# Reading the interface of a minibinder, one candidate at a time

The target is a pyridoxamine 5'-phosphate oxidase family protein from candidate-phyla bacteria, possibly one domain of it: MTRSLGPALPPELFARLSQSDLPAVLGRGVPLVTVDADGRPHPMLCSYLELLAAEPAVIRLVIGASGRTGRNLDERGACTLLFVEAERTVYVKCRTAGRRFTAGELARFDLAVEDVLEDSPADWETGVRITGGITFAPAPALDAPWSKATLSALRAERPSS

The starting design is an 85-residue minibinder: SKNFDEAEVDAFFAELREYVDANAESGVDGAKFFNFVIDYSDKHNMDDELTLALANIAFETDDKGLTFSSADDLIEFVLERLGLA

In silico complex, binder last:
Amino acid sequence: MTRSLGPALPPELFARLSQSDLPAVLGRGVPLVTVDADGRPHPMLCSYLELLAAEPAVIRLVIGASGRTGRNLDERGACTLLFVEAERTVYVKCRTAGRRFTAGELARFDLAVEDVLEDSPADWETGVRITGGITFAPAPALDAPWSKATLSALRAERPSS
Amino acid sequence: SKNFDEAEVDAFFAELREYVDANAESGVDGAKFFNFVIDYSDKHNMDDELTLALANIAFETDDKGLTFSSADDLIEFVLERLGLA
């Protein structure tokens, strides 16, 4: 069953997405779903390397600049991030804020959090639990060129006018 | 307070000038400048604070839709934003 937690990240998810201890989460996958032109969902996998929460209501996303996910975000803006973890599963519904920043072969999208849904077992599902989410091995190397480019794009600040 | 190493900044600008000159026909926009900054930083193990400051300037270049065909113009733009002009 899902219930709304409102339009802001819960504290523990915000802490993970703030990258305050990025090595602890680097090997974890995060599905991202966007909307195709015909209304069909389009999934991809990203990770905590490609996500930075600037504040509880804003998530910065970096992905490859050329791909359907990026085009879907440009054209329709709507997406959902799926944080499937042991003992808690959270879906974050977002909409792009502003246009993409293009950084070489990467694109940065700033995502406004619109609704956070917690998915928990129904009362009749006693004893059923998620024991883990998607993981990668090996985890991304932080000193790899792509990781450095991704982190720099995530951390760059949009100029205020 | 942030003090960038003068020799490191001068070395960056020397290579940036060559890059802009080599790309003058098409020009250097924010995406190209960002790619140059990251490639240079990785190759030379550039200071992380300087790398981030330059990445911010590339982000601004892209946001403003700027394209530079003159190395002097881009270098002046960068110096101004680093507080070194």

The site on the target has two neighbouring parts. One is a strand with its flanking loops, from Arg99 to Gly104, with Arg108 nearby. The other is a helical stretch from Lys148 to Arg155, which runs into a loop from Ala156 to Pro159. The binder meets them with its helices 2 and 3.

Every structure and binding effect here is a computed prediction, and none comes from a measurement. Each candidate is made from the running best and compared with it, beginning with the starting design.

## Along the target's strand and loops

How would you categorise Asn35His, in the binder's helix 2: affinity-enhancing, affinity-reducing or neutral? The prediction is affinity-reducing. In the starting design, Asn35 rests against the target's Gly104, and with histidine there the binder has no reliable placement on the target.

Glycine has no side chain, so whatever touches it lies close to the target's backbone. A reasonable inference is that a compact amide fits this spot more easily than a larger, rigid ring.

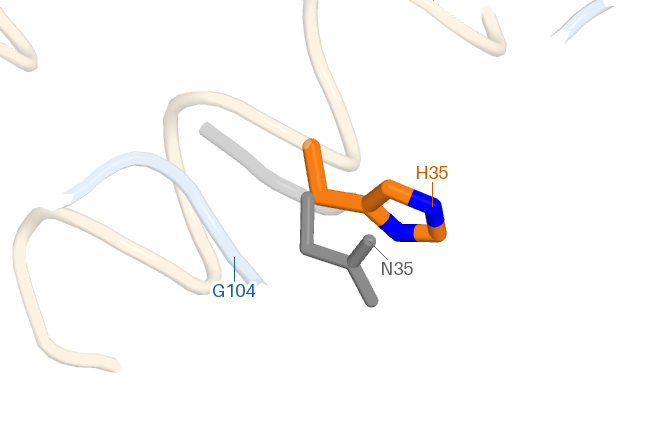
Asn35His beside the target's Gly104, with the old side chain in gray, the new one in orange and the target in blue. Dashes in these pictures mark polar contacts in a single prediction; the text counts only contacts that most of the models share.

Should Gly30His + Asp63Gln be avoided? Yes, predicted binding drops. The binder's Gly30, in helix 2, has no lasting contact with the target. Its Asp63, in helix 3, forms a salt bridge with the target's Arg158 and a backbone hydrogen bond to Arg99. After the two mutations, the arrangement of the complex is uncertain.

Glutamine can make hydrogen bonds, but it has no negative charge to pair with arginine. That is a tempting explanation, although the histidine arrives at the same time and could equally be responsible.

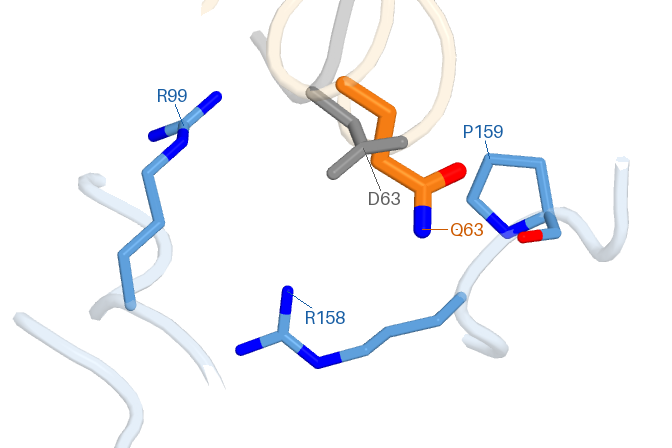
Asp63Gln, laid onto the earlier design's pose, with the target's Arg99, Arg158 and Pro159.

Would Gly30Thr, on its own, tighten or loosen the grip on the target? It is expected to loosen it. There is no steady contact to lose at this binder position, yet the candidate finds no convincing way to dock, so the contacts do not explain the result. Glycine can take backbone angles and fit spaces that a branched side chain cannot, and the binder may need that freedom here.

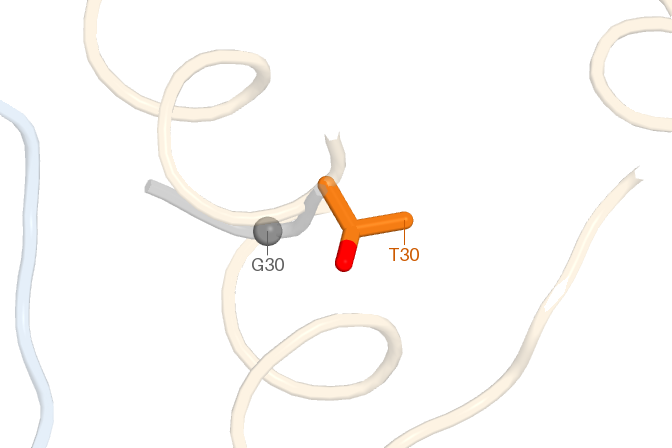
Gly30Thr, laid onto the earlier design's pose, with no target residue near enough to draw.

## From the target's Phe101 across to Pro159

Is the Phe59Lys candidate predicted to be the better binder? No, it is predicted to be worse. Phe59 reaches from the binder's helix 3 to the target's Phe101 on one side and Ala156, Glu157 and Arg158 on the other, linking the two parts of the site. The lysine version has no dependable bound position.

Consider what is exchanged: a flat, nonpolar ring for a flexible chain with a positive tip. This probably gives up aromatic packing, and it may also bring like charges together near the target's Arg158.

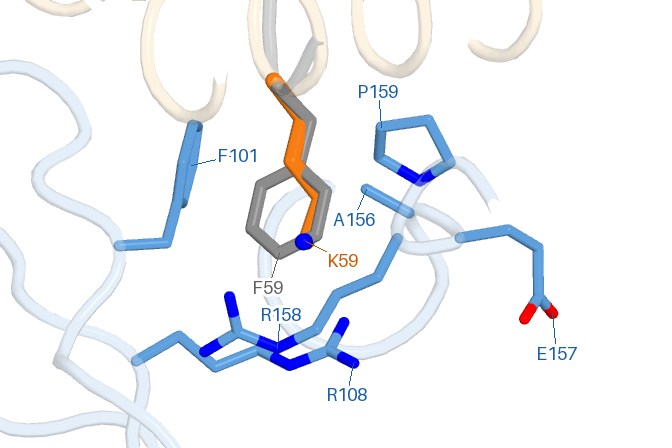
Phe59Lys, overlaid on the earlier design's pose, among the target's Phe101, Arg108 and Ala156 to Pro159.

Where does Gly30Lys + Phe59Tyr belong: among changes that raise affinity, lower it or leave it alone? It lowers the computed affinity. The complex becomes ill-defined, so we cannot tell whether tyrosine would keep the ring's contacts with the target's Phe101 and the loop around Ala156.

Tyrosine adds only a hydroxyl, which can be costly to bury without a partner. Remember, though, that a mutation at the binder's Gly30 can lower predicted binding by itself. This pair gives no separate verdict on tyrosine.

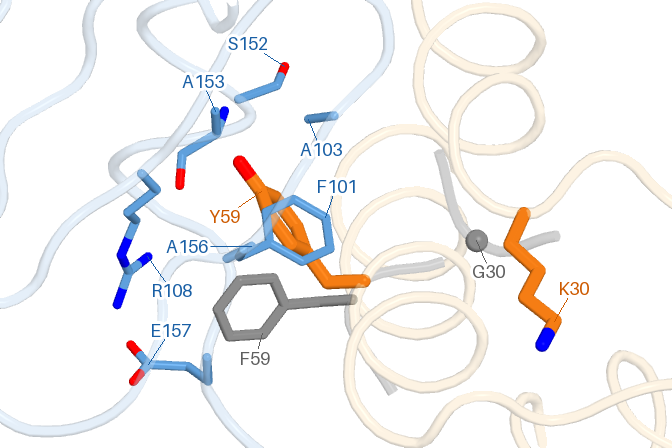
Gly30Lys + Phe59Tyr, overlaid on the earlier design's pose, with target residues including Phe101, Arg108, Ala153 and Ala156.

Should a designer steer clear of Phe34Met + Leu52Trp? Yes, modelled binding falls. The binder's Phe34, in helix 2, also spans the site, touching Phe101 and Ala103 in the target's strand and Ser152 and Ala153 in its helix. Leu52, in the binder's helix 3, lies against the target's Arg155. With both replaced, no trustworthy docking emerges.

Methionine is nonpolar but lacks the broad face of a ring, while tryptophan needs much more room than leucine. Either change of shape could spoil the fit.

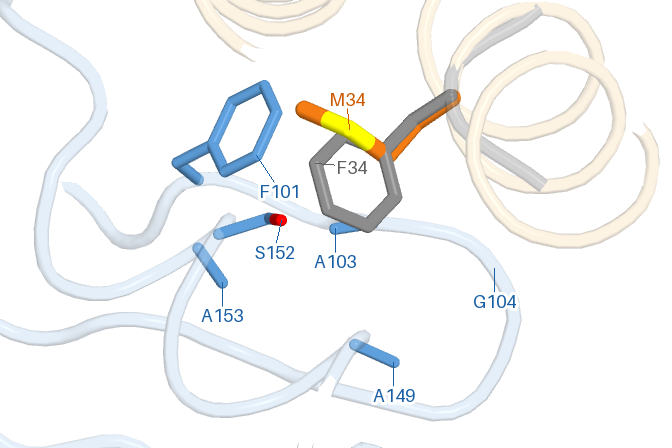
Phe34Met, placed on the earlier design's pose, with the target's Phe101, Ala103, Gly104, Ala149, Ser152 and Ala153.

Would Glu60Phe make the hold firmer or weaker? Weaker, by prediction. Glu60, in the binder's helix 3, leans on the target's Pro159, whereas the phenylalanine candidate has no clear seat on the target.

Aromatic rings often stack well on proline, so you might expect otherwise. Perhaps this position stays partly in water, where glutamate can touch the proline with its carbon chain while keeping its charge solvated. The starting design remains the running best.

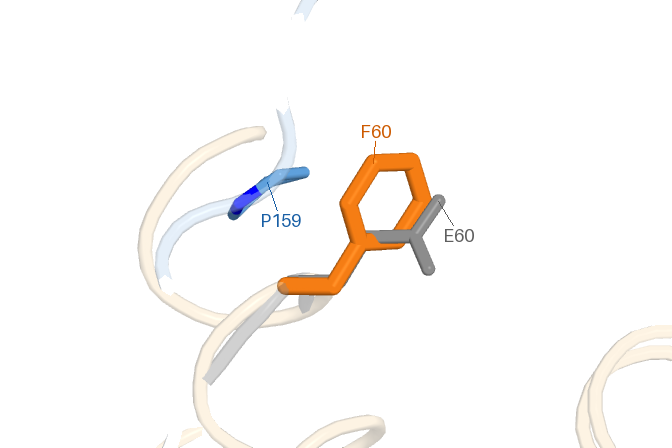
Glu60Phe, placed on the earlier design's pose, next to the target's Pro159.

## Helix 1 and the binding face of helix 2

Does Phe13Leu, in the binder's helix 1, give the better predicted binder? Yes, far better, and it becomes the running best. Neither phenylalanine nor leucine makes steady contact with the target from this position. The new contacts appear in the binder's helix 2, where Ala31 and Asn35 now meet the target's Ala103, and Ile38 reaches its Ser152.

The effect therefore seems indirect. Leucine is still hydrophobic but smaller, and it may let the binder's helices settle so that helix 2 lies more snugly on the site.

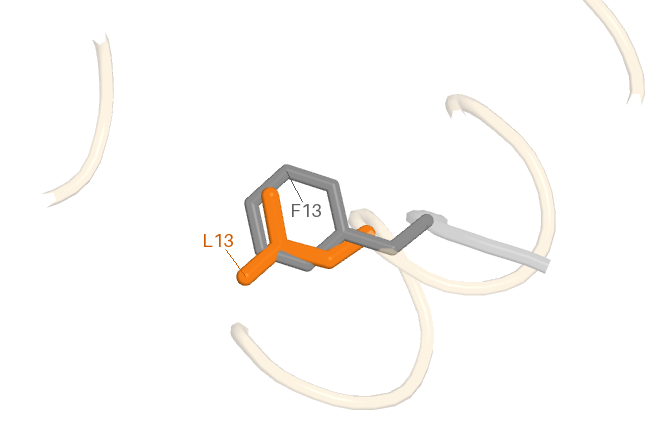
Phe13Leu in the binder, with no target residue close enough to be shown.

Would you class Glu6Leu + Ala31Gly as enhancing, reducing or neutral for affinity? Enhancing, in the prediction, and both mutations join Phe13Leu in the running best. Position 6, in the binder's helix 1, has no steady target contact before or after. At position 31, alanine sits against the target's Ala103, while glycine only grazes Phe101, Thr102 and Ala103.

Removing a methyl group may ease the approach of helix 2 to the strand, or leucine may steady helix 1. Since the mutations come together, neither can claim the credit.

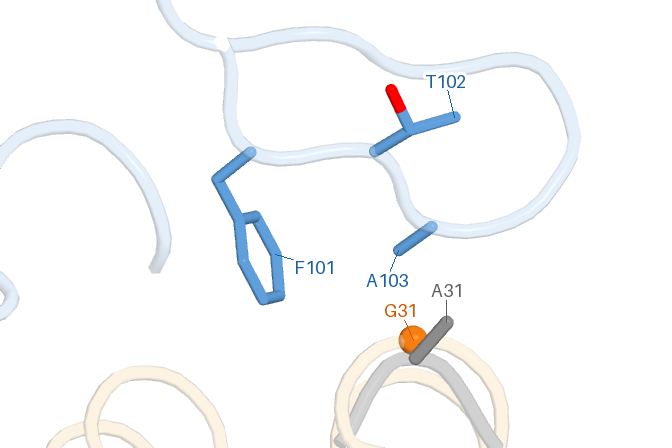
Ala31Gly facing the target's Phe101, Thr102 and Ala103.

## Where helices 2 and 3 meet the site

Is Ala58Phe a mutation to avoid? Yes, predicted binding drops sharply. Ala58, in the binder's helix 3, just brushes the target's Phe101. You could imagine a new ring stacking there, but the candidate yields no well-defined complex. The likelier reading is that the space suits a methyl group, and a phenyl ring crowds either the target or the binder's own side chains.

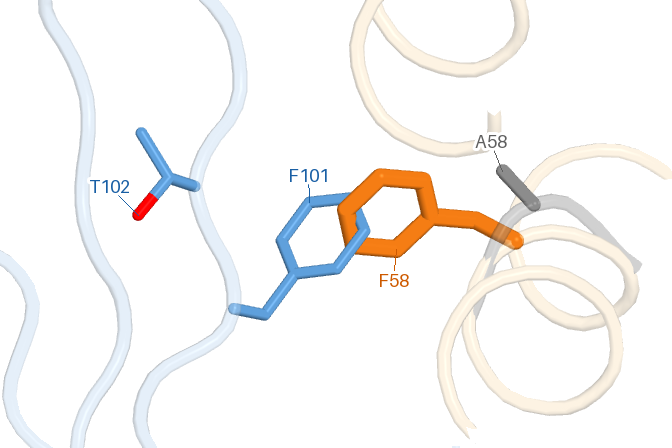
Ala58Phe, superimposed on the earlier design's pose, with the target's Phe101 and Thr102.

Would Phe59Leu tighten the grip or loosen it? It loosens the modelled grip a great deal. In the running best, the binder's Phe59 nestles among the target's Phe101, Arg108, Ala153, Ala156 and Arg158. With leucine, the binder's placement becomes unreliable.

Leucine brings no charge, so hydrophobic character alone appears insufficient here. A ring reaches farther and offers a flat face to aromatic and arginine neighbours, which a short, branched chain cannot do.

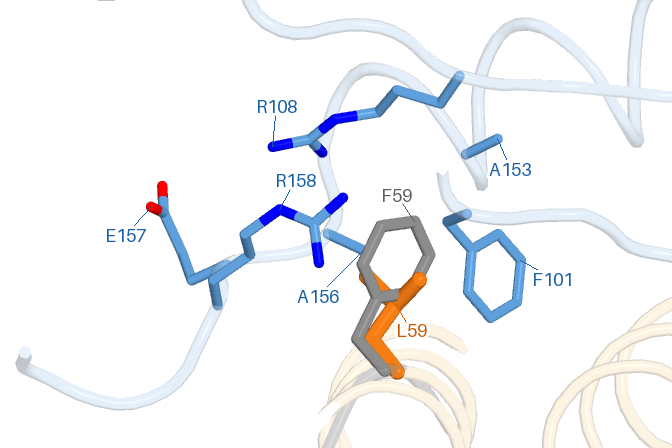
Phe59Leu, superimposed on the earlier design's pose, amid the target's Phe101, Arg108, Ala153 and Ala156 to Arg158.

Is Gly31Val + Asp42Tyr expected to bind better than the running best? No, it is predicted to be far worse. Both positions lie in the binder's helix 2, where Gly31 skims the target's strand and Asp42 makes a salt bridge with the target's Lys148. No credible bound arrangement remains after the exchange.

Valine adds bulk close to the strand, and tyrosine removes the lysine's negative partner. Each is a plausible cause, and this candidate cannot separate them.

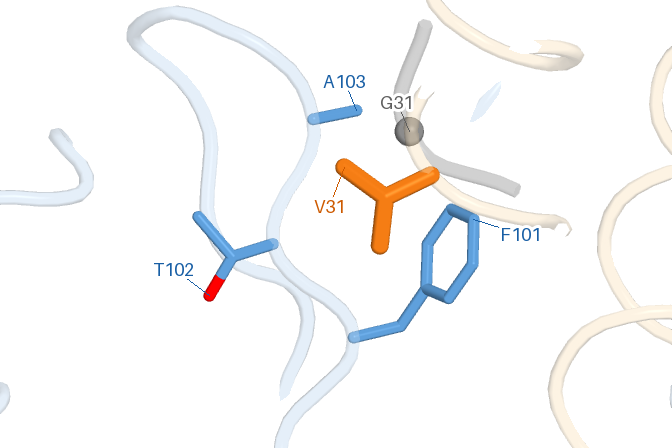
Gly31Val beside the target's Phe101, Thr102 and Ala103.

Which category fits Ala55Ile: higher affinity, lower affinity or no change? Much lower, as computed. Ala55, in the binder's helix 3, lightly touches the target's Ala156. Isoleucine, though larger, keeps no steady contact with the target, and the binder's Ile38 also loses its contact with the target's Ala149.

Notice that a mutation in one helix costs a contact in another. This suggests that the extra bulk displaces the binder, and that a light touch need not mean there is a cavity to fill.

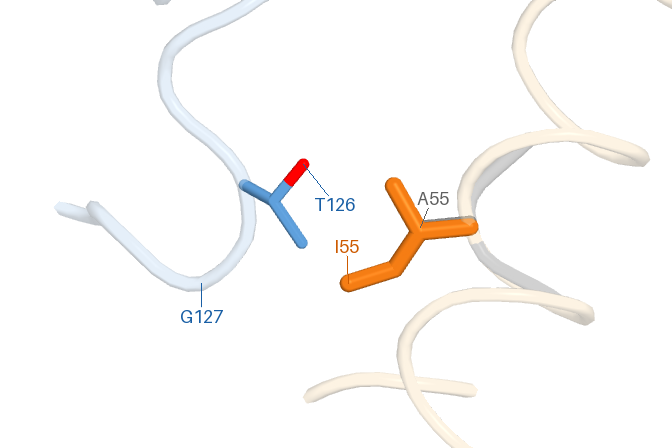
Ala55Ile, with the old binder laid onto the new pose and the target's Thr126 and Gly127 drawn.

## Helix 3 and the target's arginines

Should Phe59Gln be left out of the design? Yes, binding is predicted to fall steeply. The binder's ring at this position lies against the target's Phe101 and the surrounding alanines and arginines, and the glutamine candidate cannot be placed with any confidence.

An amide could in principle accept a hydrogen bond from arginine, but it offers little nonpolar surface. Charged, aliphatic and neutral polar replacements all fare worse, which points to the ring itself as what matters.

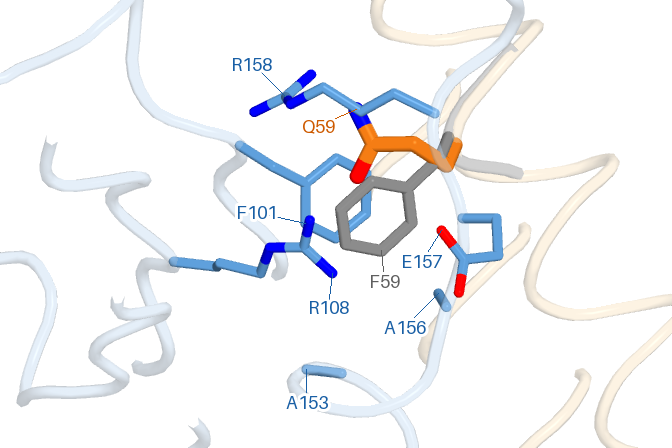
Phe59Gln, set on the earlier design's pose, with the target's Phe101, Arg108, Ala153 and Ala156 to Arg158.

Does Glu60Ile strengthen or slacken the hold on the target? It slackens it greatly, according to the prediction. The binder's glutamate rests on the target's Pro159, while the isoleucine candidate has no settled docking.

Both an aromatic and an aliphatic replacement now do worse here. The negative charge may be useful near the target's Arg158, although Glu60 shows no salt bridge, so the contacts leave the reason open.

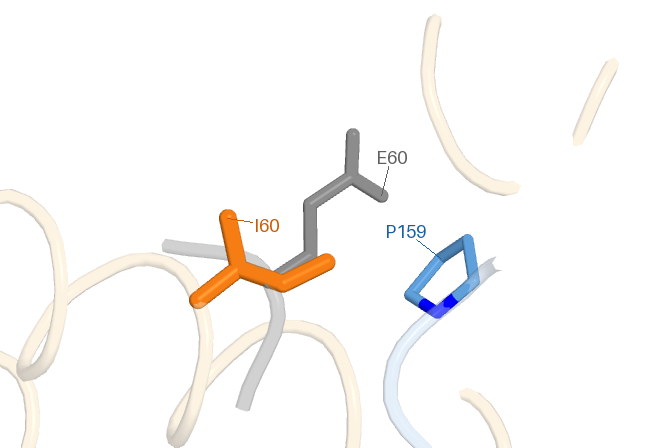
Glu60Ile alongside the target's Pro159.

Is Ile38Leu + Asp62Gln the stronger binder in the prediction? No, it is far weaker. The binder's Ile38 sits on Ala149 and Ser152 of the target's helix. Its Asp62 holds the target's Arg99 through a salt bridge and a backbone hydrogen bond, and also touches Phe101. Where the mutated binder would sit is unclear.

Losing the charge looks like the larger chemical change. Still, leucine branches at a different carbon from isoleucine and may fit differently, so neither mutation can be singled out.

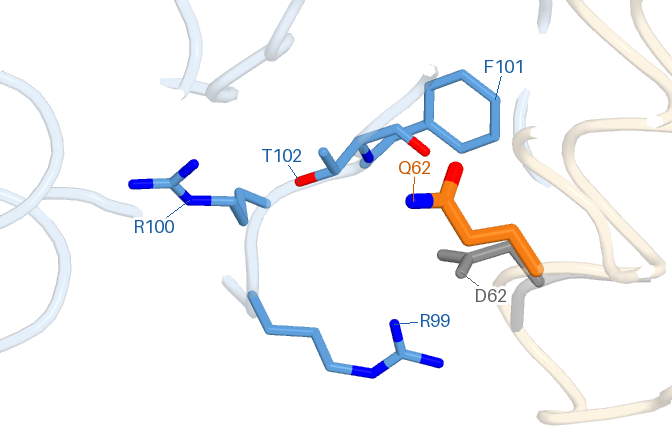
Asp62Gln, set on the earlier design's pose, with the target's Arg99, Arg100, Phe101 and Thr102.

How would you categorise Phe59Leu + Glu76Gln: enhancing, reducing or neutral? It strongly reduces predicted affinity. Glu76, in the binder's helix 4, has no steady contact with the target, while Phe59 bridges the target's strand and the loop around Ala156. The double mutant gives no reliable complex.

Phe59Leu alone already causes a large predicted loss, so the missing ring is probably explanation enough. Of Glu76Gln we can say only that it does not make up for it.

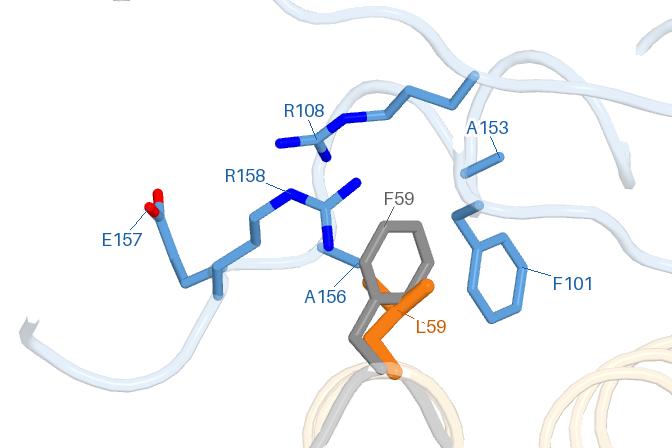
Phe59Leu, laid onto the earlier design's pose, surrounded by the target's Phe101, Arg108, Ala153, Ala156, Glu157 and Arg158.

## The interface as a whole

The best design of the series carries Glu6Leu + Phe13Leu + Ala31Gly. It is predicted to bind far better than the starting design, and its interface is modelled with confidence.

Its sequence is: SKNFDLAEVDAFLAELREYVDANAESGVDGGKFFNFVIDYSDKHNMDDELTLALANIAFETDDKGLTFSSADDLIEFVLERLGLA

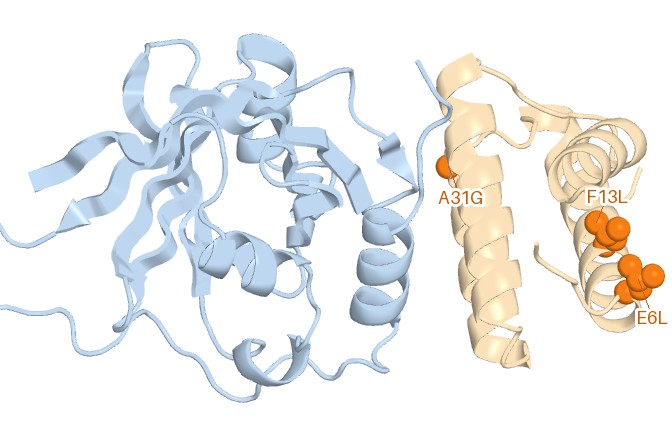
The whole final complex, with the target in pale blue, the binder in pale orange and the side chains that differ from the start as orange spheres.

So what does this target want from a binder? The predictions favor a nonpolar centre around the target's Phe101. The clearest case is phenylalanine at binder position 59. The binder's Phe34, Ile38 and Leu52 extend the packing along the target's helix, though each is changed only alongside another mutation.

Around that centre, the favored design sets acidic side chains against the target's positive ones: Asp42 with Lys148, Asp62 with Arg99 and Asp63 with Arg158. Here too the evidence comes from paired mutations. Single mutations support keeping the binder's Glu60 over a hydrophobic residue and Asn35 over histidine. Its Asn56, never varied, adds a hydrogen bond to the backbone of the target's Glu157.

The predictions also favor small residues on the binder, with alanine at 55 and 58, glycine at 30 and, together with Leu6, glycine at 31. Away from the interface, they strongly prefer leucine to phenylalanine at 13. What they advise against is removing the central ring, giving up the acidic rim, or adding bulk where a small side chain only just reaches the target.